Biochemist: The target is the selenocysteine-specific elongation factor from Actinomycetes, with this sequence: MAFRGAGGRVIAPGADGLPPKIRKAVEQVRRDLSAAPFAAPTADRLRELGLDDRALGAAERSGRLWRVGPGIVLLPDAADTAVELLGELDQPFTTSAARERLGTPRRGAPPLLDRLDKAGRTRRLPDDRREIVR

The starting design is a 92-residue minibinder: MKNLSKKELKKEKRKLKNHIALNAVFRATWAGLSALLRITIRLIDRVDNSKDKDSKKGKKKLKKLNKIENKIDEQMDELLDIVEDLTKEIEQ

A model of the two together, with the target as the first chain:
Amino acid sequence: MAFRGAGGRVIAPGADGLPPKIRKAVEQVRRDLSAAPFAAPTADRLRELGLDDRALGAAERSGRLWRVGPGIVLLPDAADTAVELLGELDQPFTTSAARERLGTPRRGAPPLLDRLDKAGRTRRLPDDRREIVR
Amino acid sequence: MKNLSKKELKKEKRKLKNHIALNAVFRATWAGLSALLRITIRLIDRVDNSKDKDSKKGKKKLKKLNKIENKIDEQMDELLDIVEDLTKEIEQ
């Protein structure tokens, strides 16, 4: 059993369970996303920063990042920002229109929209278009 | 509001059925590719967190897994292209 695997308790600077290198990497991703909220880092970028699945999980549990799908992270408030921007589109809208409006990578749009559906912020129609829940 | 002829209404119903079928297949396929990607990432993480990460054997395994990850990403992109193209054809 690993030192931290059984209990999940981690002692680290700032008490968020992130080693200093990982915390620095998370803060870099947060700065990048603050400037471009839907430009989710690439898999290569996350790997360069040393942000593996465990590190991303810890960042999400501490409220610093939001894991939208496999290899896709955004800021925790990205859902609210997305709803505001998508509300400006003609309703209902396509996934392609949403991707263009948000400026998200193609692979990021389907999982983001699914998360908005699950949160009750959007409703998916039978033809896969969506509308904002008002 | 425009009143559709019987023939036009039948065509629009057929389009909707095709959209529903396409969406169902897309969602299932996307879920499968996402699961494969999740498994691949977990395997990469296992090597990266092992004693072998810097060994010749570990580096070879990471190269293979990274290649698999890239292939899955490419399939996801291609799936999106296919769905978009089929959607356009359904609307014609």

What is the site like?

Structural biologist: It combines the target's helical arginines, Arg47, Arg106 and Arg107, with Pro70, Pro110 and Pro111, an acidic patch at Asp52 and Asp53, and a stretch from Arg124 to Asp128. Two binder helices lie against it. All structures and changes in binding here come from computation, not measurement.

Biochemist: What does D73F do?

Structural biologist: This mutant is expected to be a much stronger binder and becomes the baseline. Asp73, on the binder's second helix, has no steady partner, whereas phenylalanine rests against the target's Ala43 and Arg107. The binder's Met76 and Asp77 also engage that arginine, Asp77 through a salt bridge, so the ring may help position it.

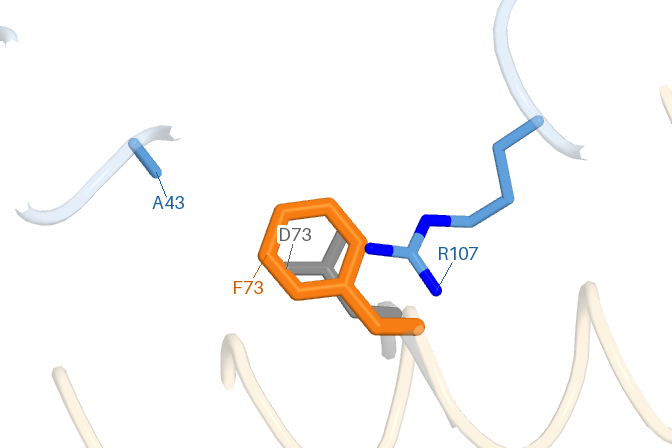
D73F beside target Ala43 and Arg107, with the old side chain gray, the new one orange and target residues blue. These views use one predicted model apiece and draw its polar contacts as dashes; the text counts only contacts that most of the models share.

Biochemist: And F26L+W30V+R38V?

Structural biologist: A far weaker binder is expected, with no reliable placement on the target. In the baseline's first helix, Phe26 and Trp30 cover target Pro110, Trp30 also meets target Arg107, and Arg38 grazes target Pro70. Losing aromatic surface is a plausible cause, but the substitutions cannot be separated here.

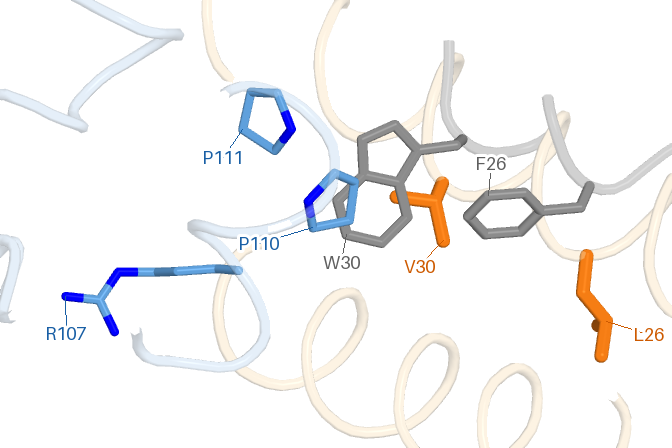
W30V and F26L near target Arg107, Pro110 and Pro111.

Biochemist: What about W30T alone?

Structural biologist: It too is expected to be a much weaker binder, and its position is uncertain. Threonine is probably too small to span the target's Arg107 and Pro110 as tryptophan's broad ring does.

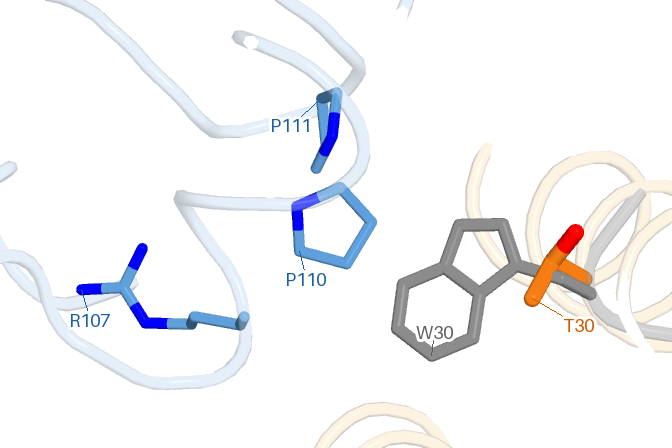
W30T with target Arg107, Pro110 and Pro111.

Biochemist: How does N66D fare?

Structural biologist: The prediction is a far weaker binder, without a dependable bound structure. Asn66, on the binder's second helix, only brushes target Arg47. An acid might seem suited to that neighbor, so this contact does not explain the result.

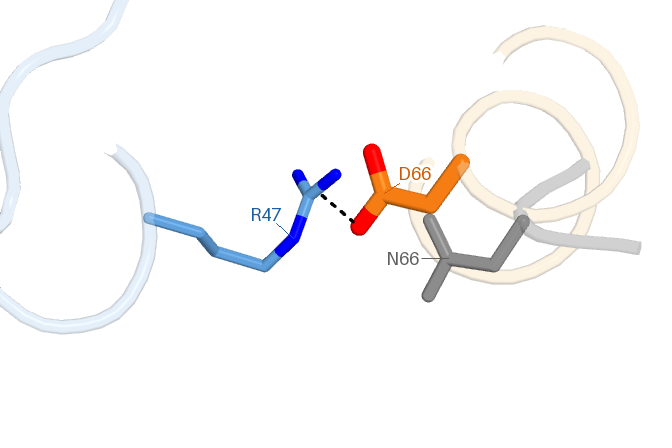
N66D beside target Arg47.

Biochemist: What happens with R27Q+R38W+L80Q?

Structural biologist: That mutant is expected to be a weaker binder. Its Gln27 stays against target Arg124 without arginine's like charge, and Trp38 leans on target Pro70. Gln80 trades leucine's packing on target Arg106 for a hydrogen bond to its backbone and contact with target Pro110. Meanwhile, the binder's Trp30 and Met76 lose target Arg107, and Asn23 loses target Asp128. Those losses may outweigh the gains, though no single substitution can be blamed.

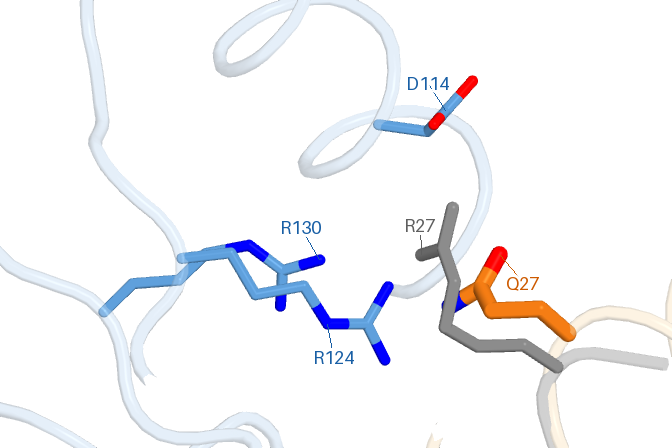
R27Q among target Asp114, Arg124 and Arg130.

Biochemist: And D77M?

Structural biologist: A much weaker binder is expected, and no convincing complex emerges. Methionine cannot keep the salt bridge from the binder's Asp77 to target Arg107, which may be part of the reason.

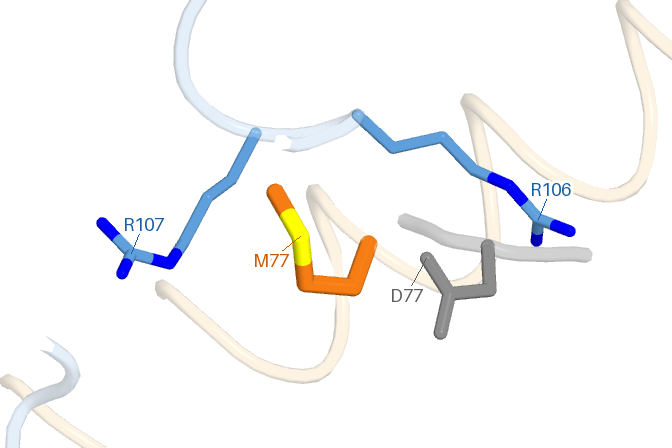
D77M near target Arg106 and Arg107.

Biochemist: What does R38H give?

Structural biologist: It is predicted to be a weaker binder. Histidine, like arginine, merely skims the target's Pro70, so the contacts offer no explanation.

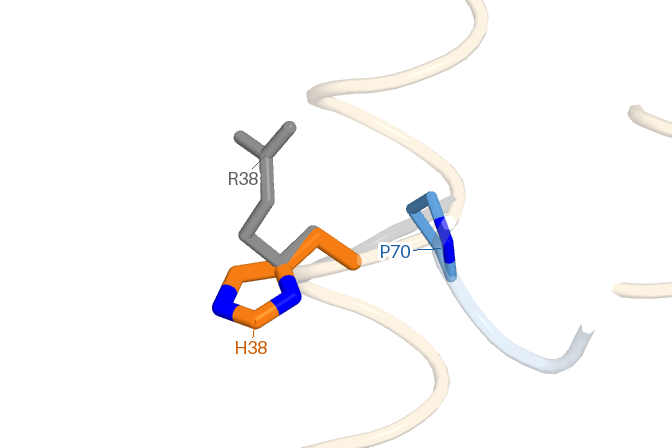
R38H beside target Pro70.

Biochemist: How about D45N?

Structural biologist: Expect a far weaker binder. The binder's Asp45, on the first helix, sits against target Asp52 and hydrogen-bonds to the backbone of target Asp53, despite their shared negative charge. Asparagine removes that repulsion and still bonds to Asp53, while the binder's Leu16, Ile41 and Asn49 gain contacts with target Asp127, Asp53 and Arg54, respectively. However, its Met76 and Asp77 let go of target Arg107, which may cost more.

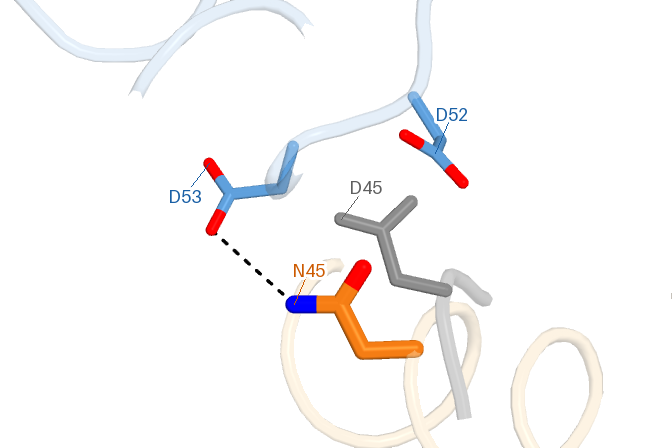
D45N with target Asp52 and Asp53.

Biochemist: And N66K?

Structural biologist: This one is expected to be a stronger binder, and it joins D73F in the baseline. Lysine, like asparagine, hardly reaches target Arg47, but the binder's Ile44 now lies against that arginine, suggesting an indirect benefit. The bridge from binder Asp77 to target Arg107 disappears, so it seems not to be indispensable.

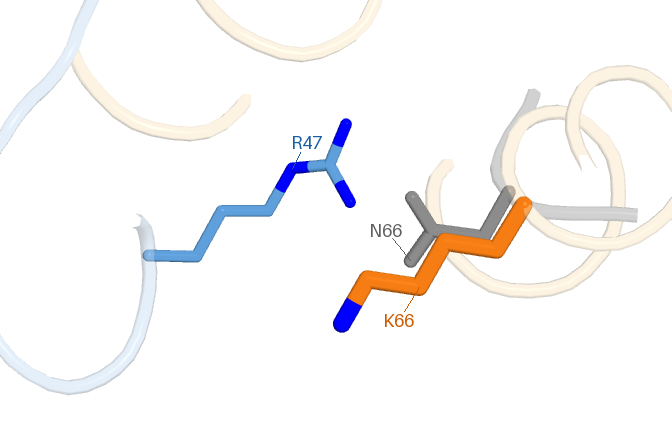
N66K beside target Arg47.

Biochemist: What about R38G?

Structural biologist: Predicted binding is essentially unchanged, and the baseline stays. Neither residue makes much contact with target Pro70, so the arginine side chain appears to contribute little.

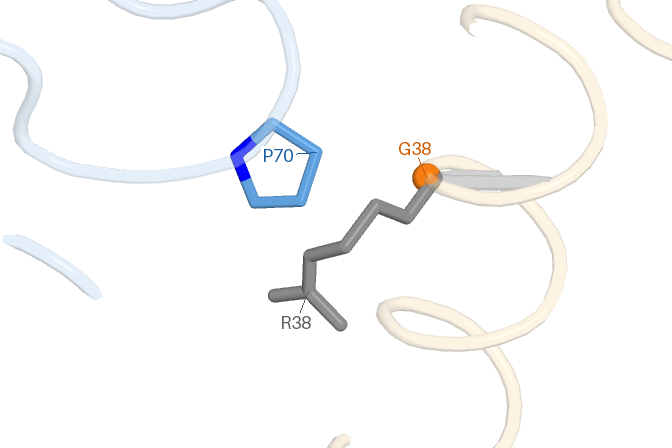
R38G near target Pro70.

Biochemist: What does F73P do?

Structural biologist: The mutant is expected to be a much weaker binder. Proline scarcely reaches target Arg107, where the ring rests, and may also distort the helix. The binder's Ile44 loses target Arg47, while its Lys66 and Asp45 end up near like charges on the target.

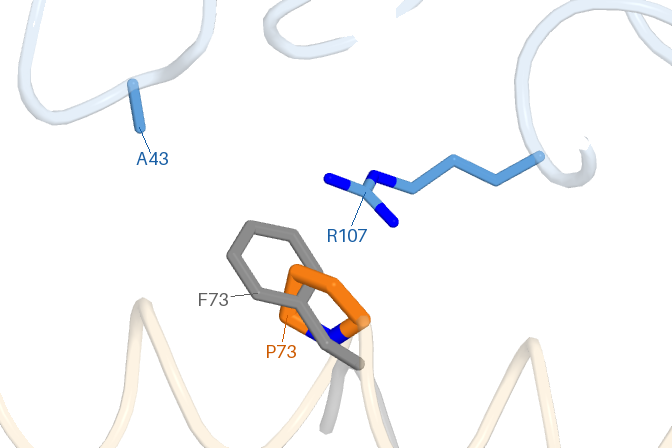
F73P with target Ala43 and Arg107.

Biochemist: And L80N?

Structural biologist: Here too, a far weaker binder is predicted. Leu80, on the binder's second helix, lies along target Arg106. Asparagine keeps contact and adds a hydrogen bond to that residue's backbone, but this apparently cannot replace leucine's nonpolar surface. That reading also fits the mutant containing L80Q.

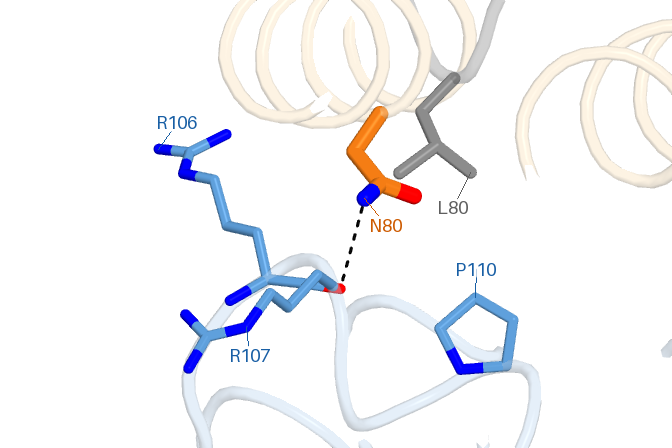
L80N near target Arg106, Arg107 and Pro110.

Biochemist: How does R27D+R38G+E84D fare?

Structural biologist: It is expected to be a stronger binder, and all three substitutions enter the baseline. The binder's Arg27 pairs with target Asp114 but sits near the positive target residues Arg124 and Arg130; Asp27 instead forms a salt bridge with Arg124. Gly38 remains marginal at target Pro70, and Asp84 keeps glutamate's bridge to target Arg106. The binder's Asn23 also gains contact with Arg124, and its Asp77 regains target Arg107. The charge reversal is an appealing explanation, but no mutant isolates it.

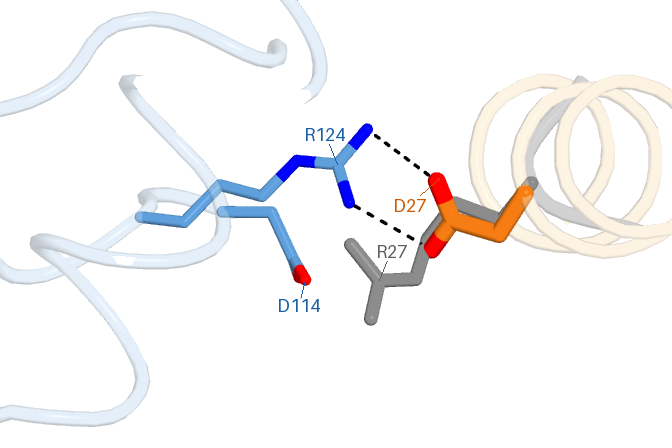
R27D with target Asp114 and Arg124.

Biochemist: What about I20K+N23Q+F73K?

Structural biologist: A much weaker binder is expected, with no trustworthy arrangement on the target. In the baseline, Ile20 rests on target Pro126, Asn23 hydrogen-bonds to that proline's backbone and touches target Arg124, and Phe73 covers target Arg107. Lysines would put charge into those packed Ile20 and Phe73 sites, and glutamine may be too long for the hydrogen bond. Any of these could contribute.

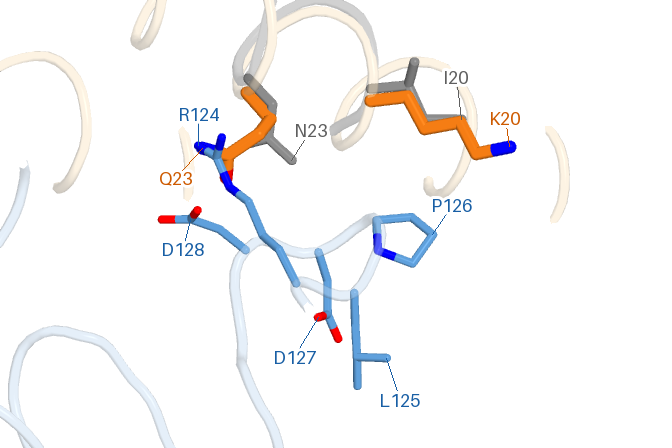
N23Q and I20K, laid onto the baseline's pose, beside target Arg124 through Asp128.

Biochemist: And D81L?

Structural biologist: That is predicted to be a weaker binder. The binder's Asp81 forms a salt bridge with target Arg106, which leucine only grazes. Its Asp84 also loses that arginine, and its Met76 leaves target Arg107, suggesting that Asp81 steadies this part of the second helix.

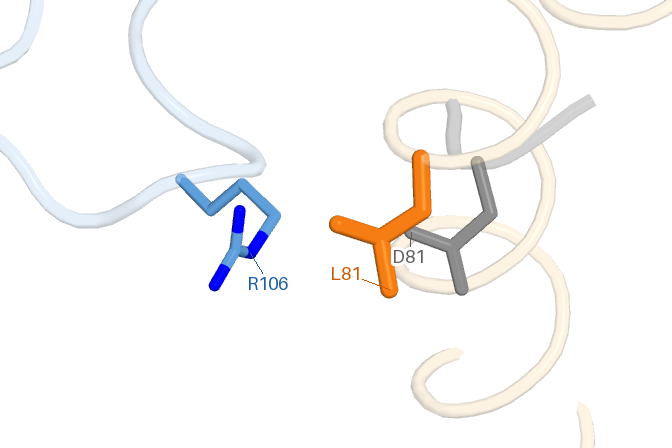
D81L beside target Arg106.

Biochemist: What does N23D give?

Structural biologist: The expectation is a weaker binder. Asparagine's contact with target Arg124 and hydrogen bond to target Pro126 give way to glancing contacts along that stretch. Proline's backbone can only accept a hydrogen bond, so losing the amide donor probably matters.

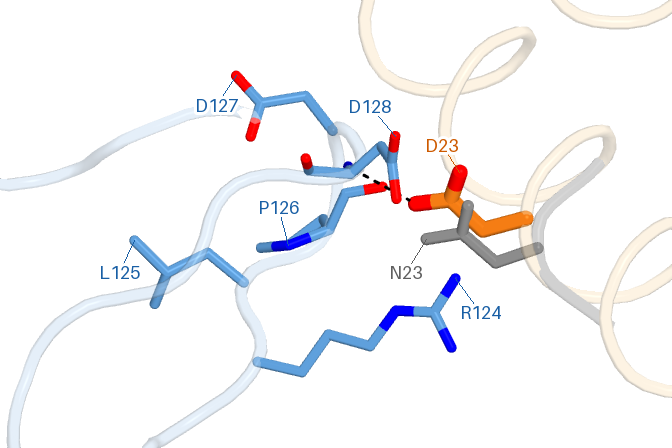
N23D alongside target Arg124 through Asp128.

Biochemist: How about H19Y?

Structural biologist: It is expected to bind about as well as the baseline and is not carried forward. Either ring, early in the binder's first helix, sits against target Asp127.

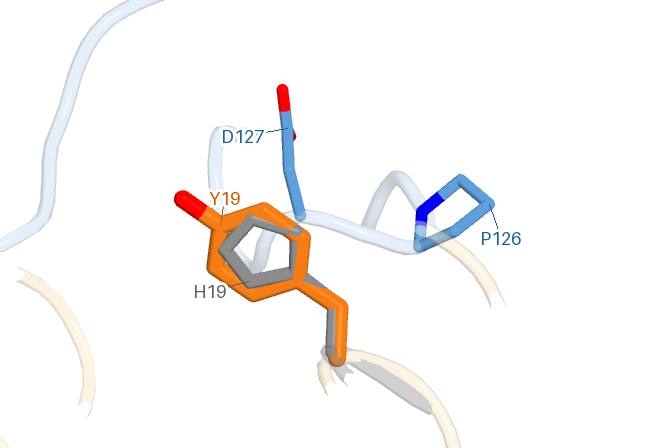
H19Y near target Pro126 and Asp127.

Biochemist: And I41V?

Structural biologist: A weaker binder is expected. Ile41, on the binder's first helix, nestles against target Pro70, whereas valine loses that contact and just brushes target Arg47. Isoleucine's extra carbon seems to provide the reach.

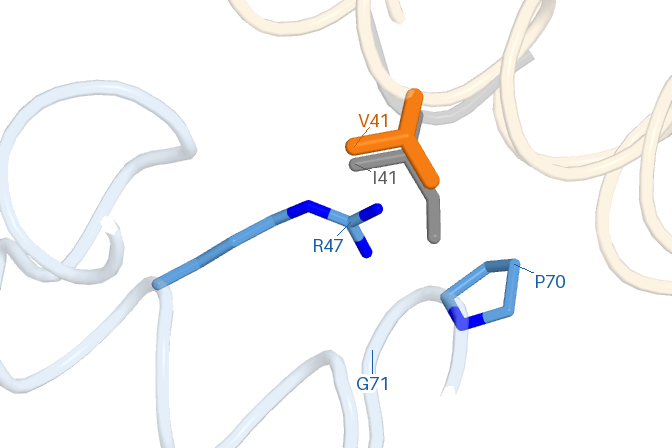
I41V with target Arg47, Pro70 and Gly71.

Biochemist: Which design comes out best overall?

Structural biologist: The one carrying R27D+R38G+N66K+D73F+E84D. It is expected to be a much stronger binder than the start, and its interface is modelled with confidence. Its sequence is: MKNLSKKELKKEKRKLKNHIALNAVFDATWAGLSALLGITIRLIDRVDNSKDKDSKKGKKKLKKLKKIENKIFEQMDELLDIVDDLTKEIEQ

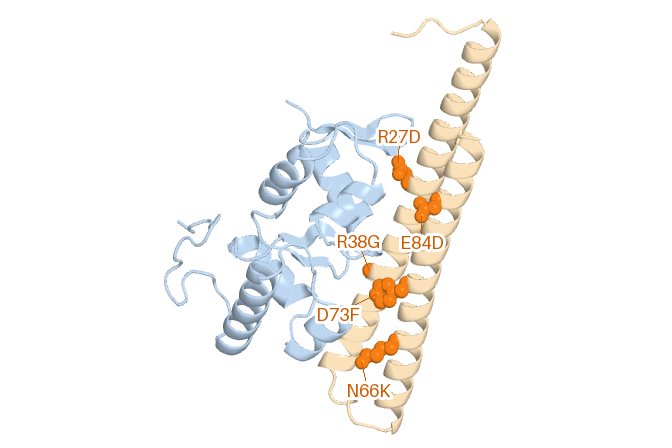
The final complex, with the target pale blue, the binder pale orange and side chains that differ from the start as orange spheres.

Biochemist: So what does this target want from a binder?

Structural biologist: The predictions favor surrounding the target's arginines with both nonpolar surface and acids. On the binder's second helix, that means Phe73, Met76 and Asp77 at target Arg107, and Leu80, Asp81 and an acid at 84 at target Arg106. The binder's Ile44 and Glu69 treat target Arg47 similarly, with lysine favored nearby at binder position 66.

On the first helix, they favor aromatic Phe26 and Trp30 over target Pro110, Leu37 and Ile41 against target Pro70, and Leu16 and Ile20 against target Pro126. The binder's Asn23 and Asp45 supply hydrogen bonds to the target's backbone, and Asp27 suits target Arg124, though the evidence comes from a combination. Binder position 19 tolerates tyrosine, and 38 tolerates glycine but not histidine.

In the binder, the predictions disfavor shrinking Trp30 or Ile41, proline at 73, a polar amide at 80, aspartate at 23 or 66, and removing the acids at 45, 77 or 81. A local gain, such as a new hydrogen bond or relieved repulsion, needs weighing against what the rest of the interface loses.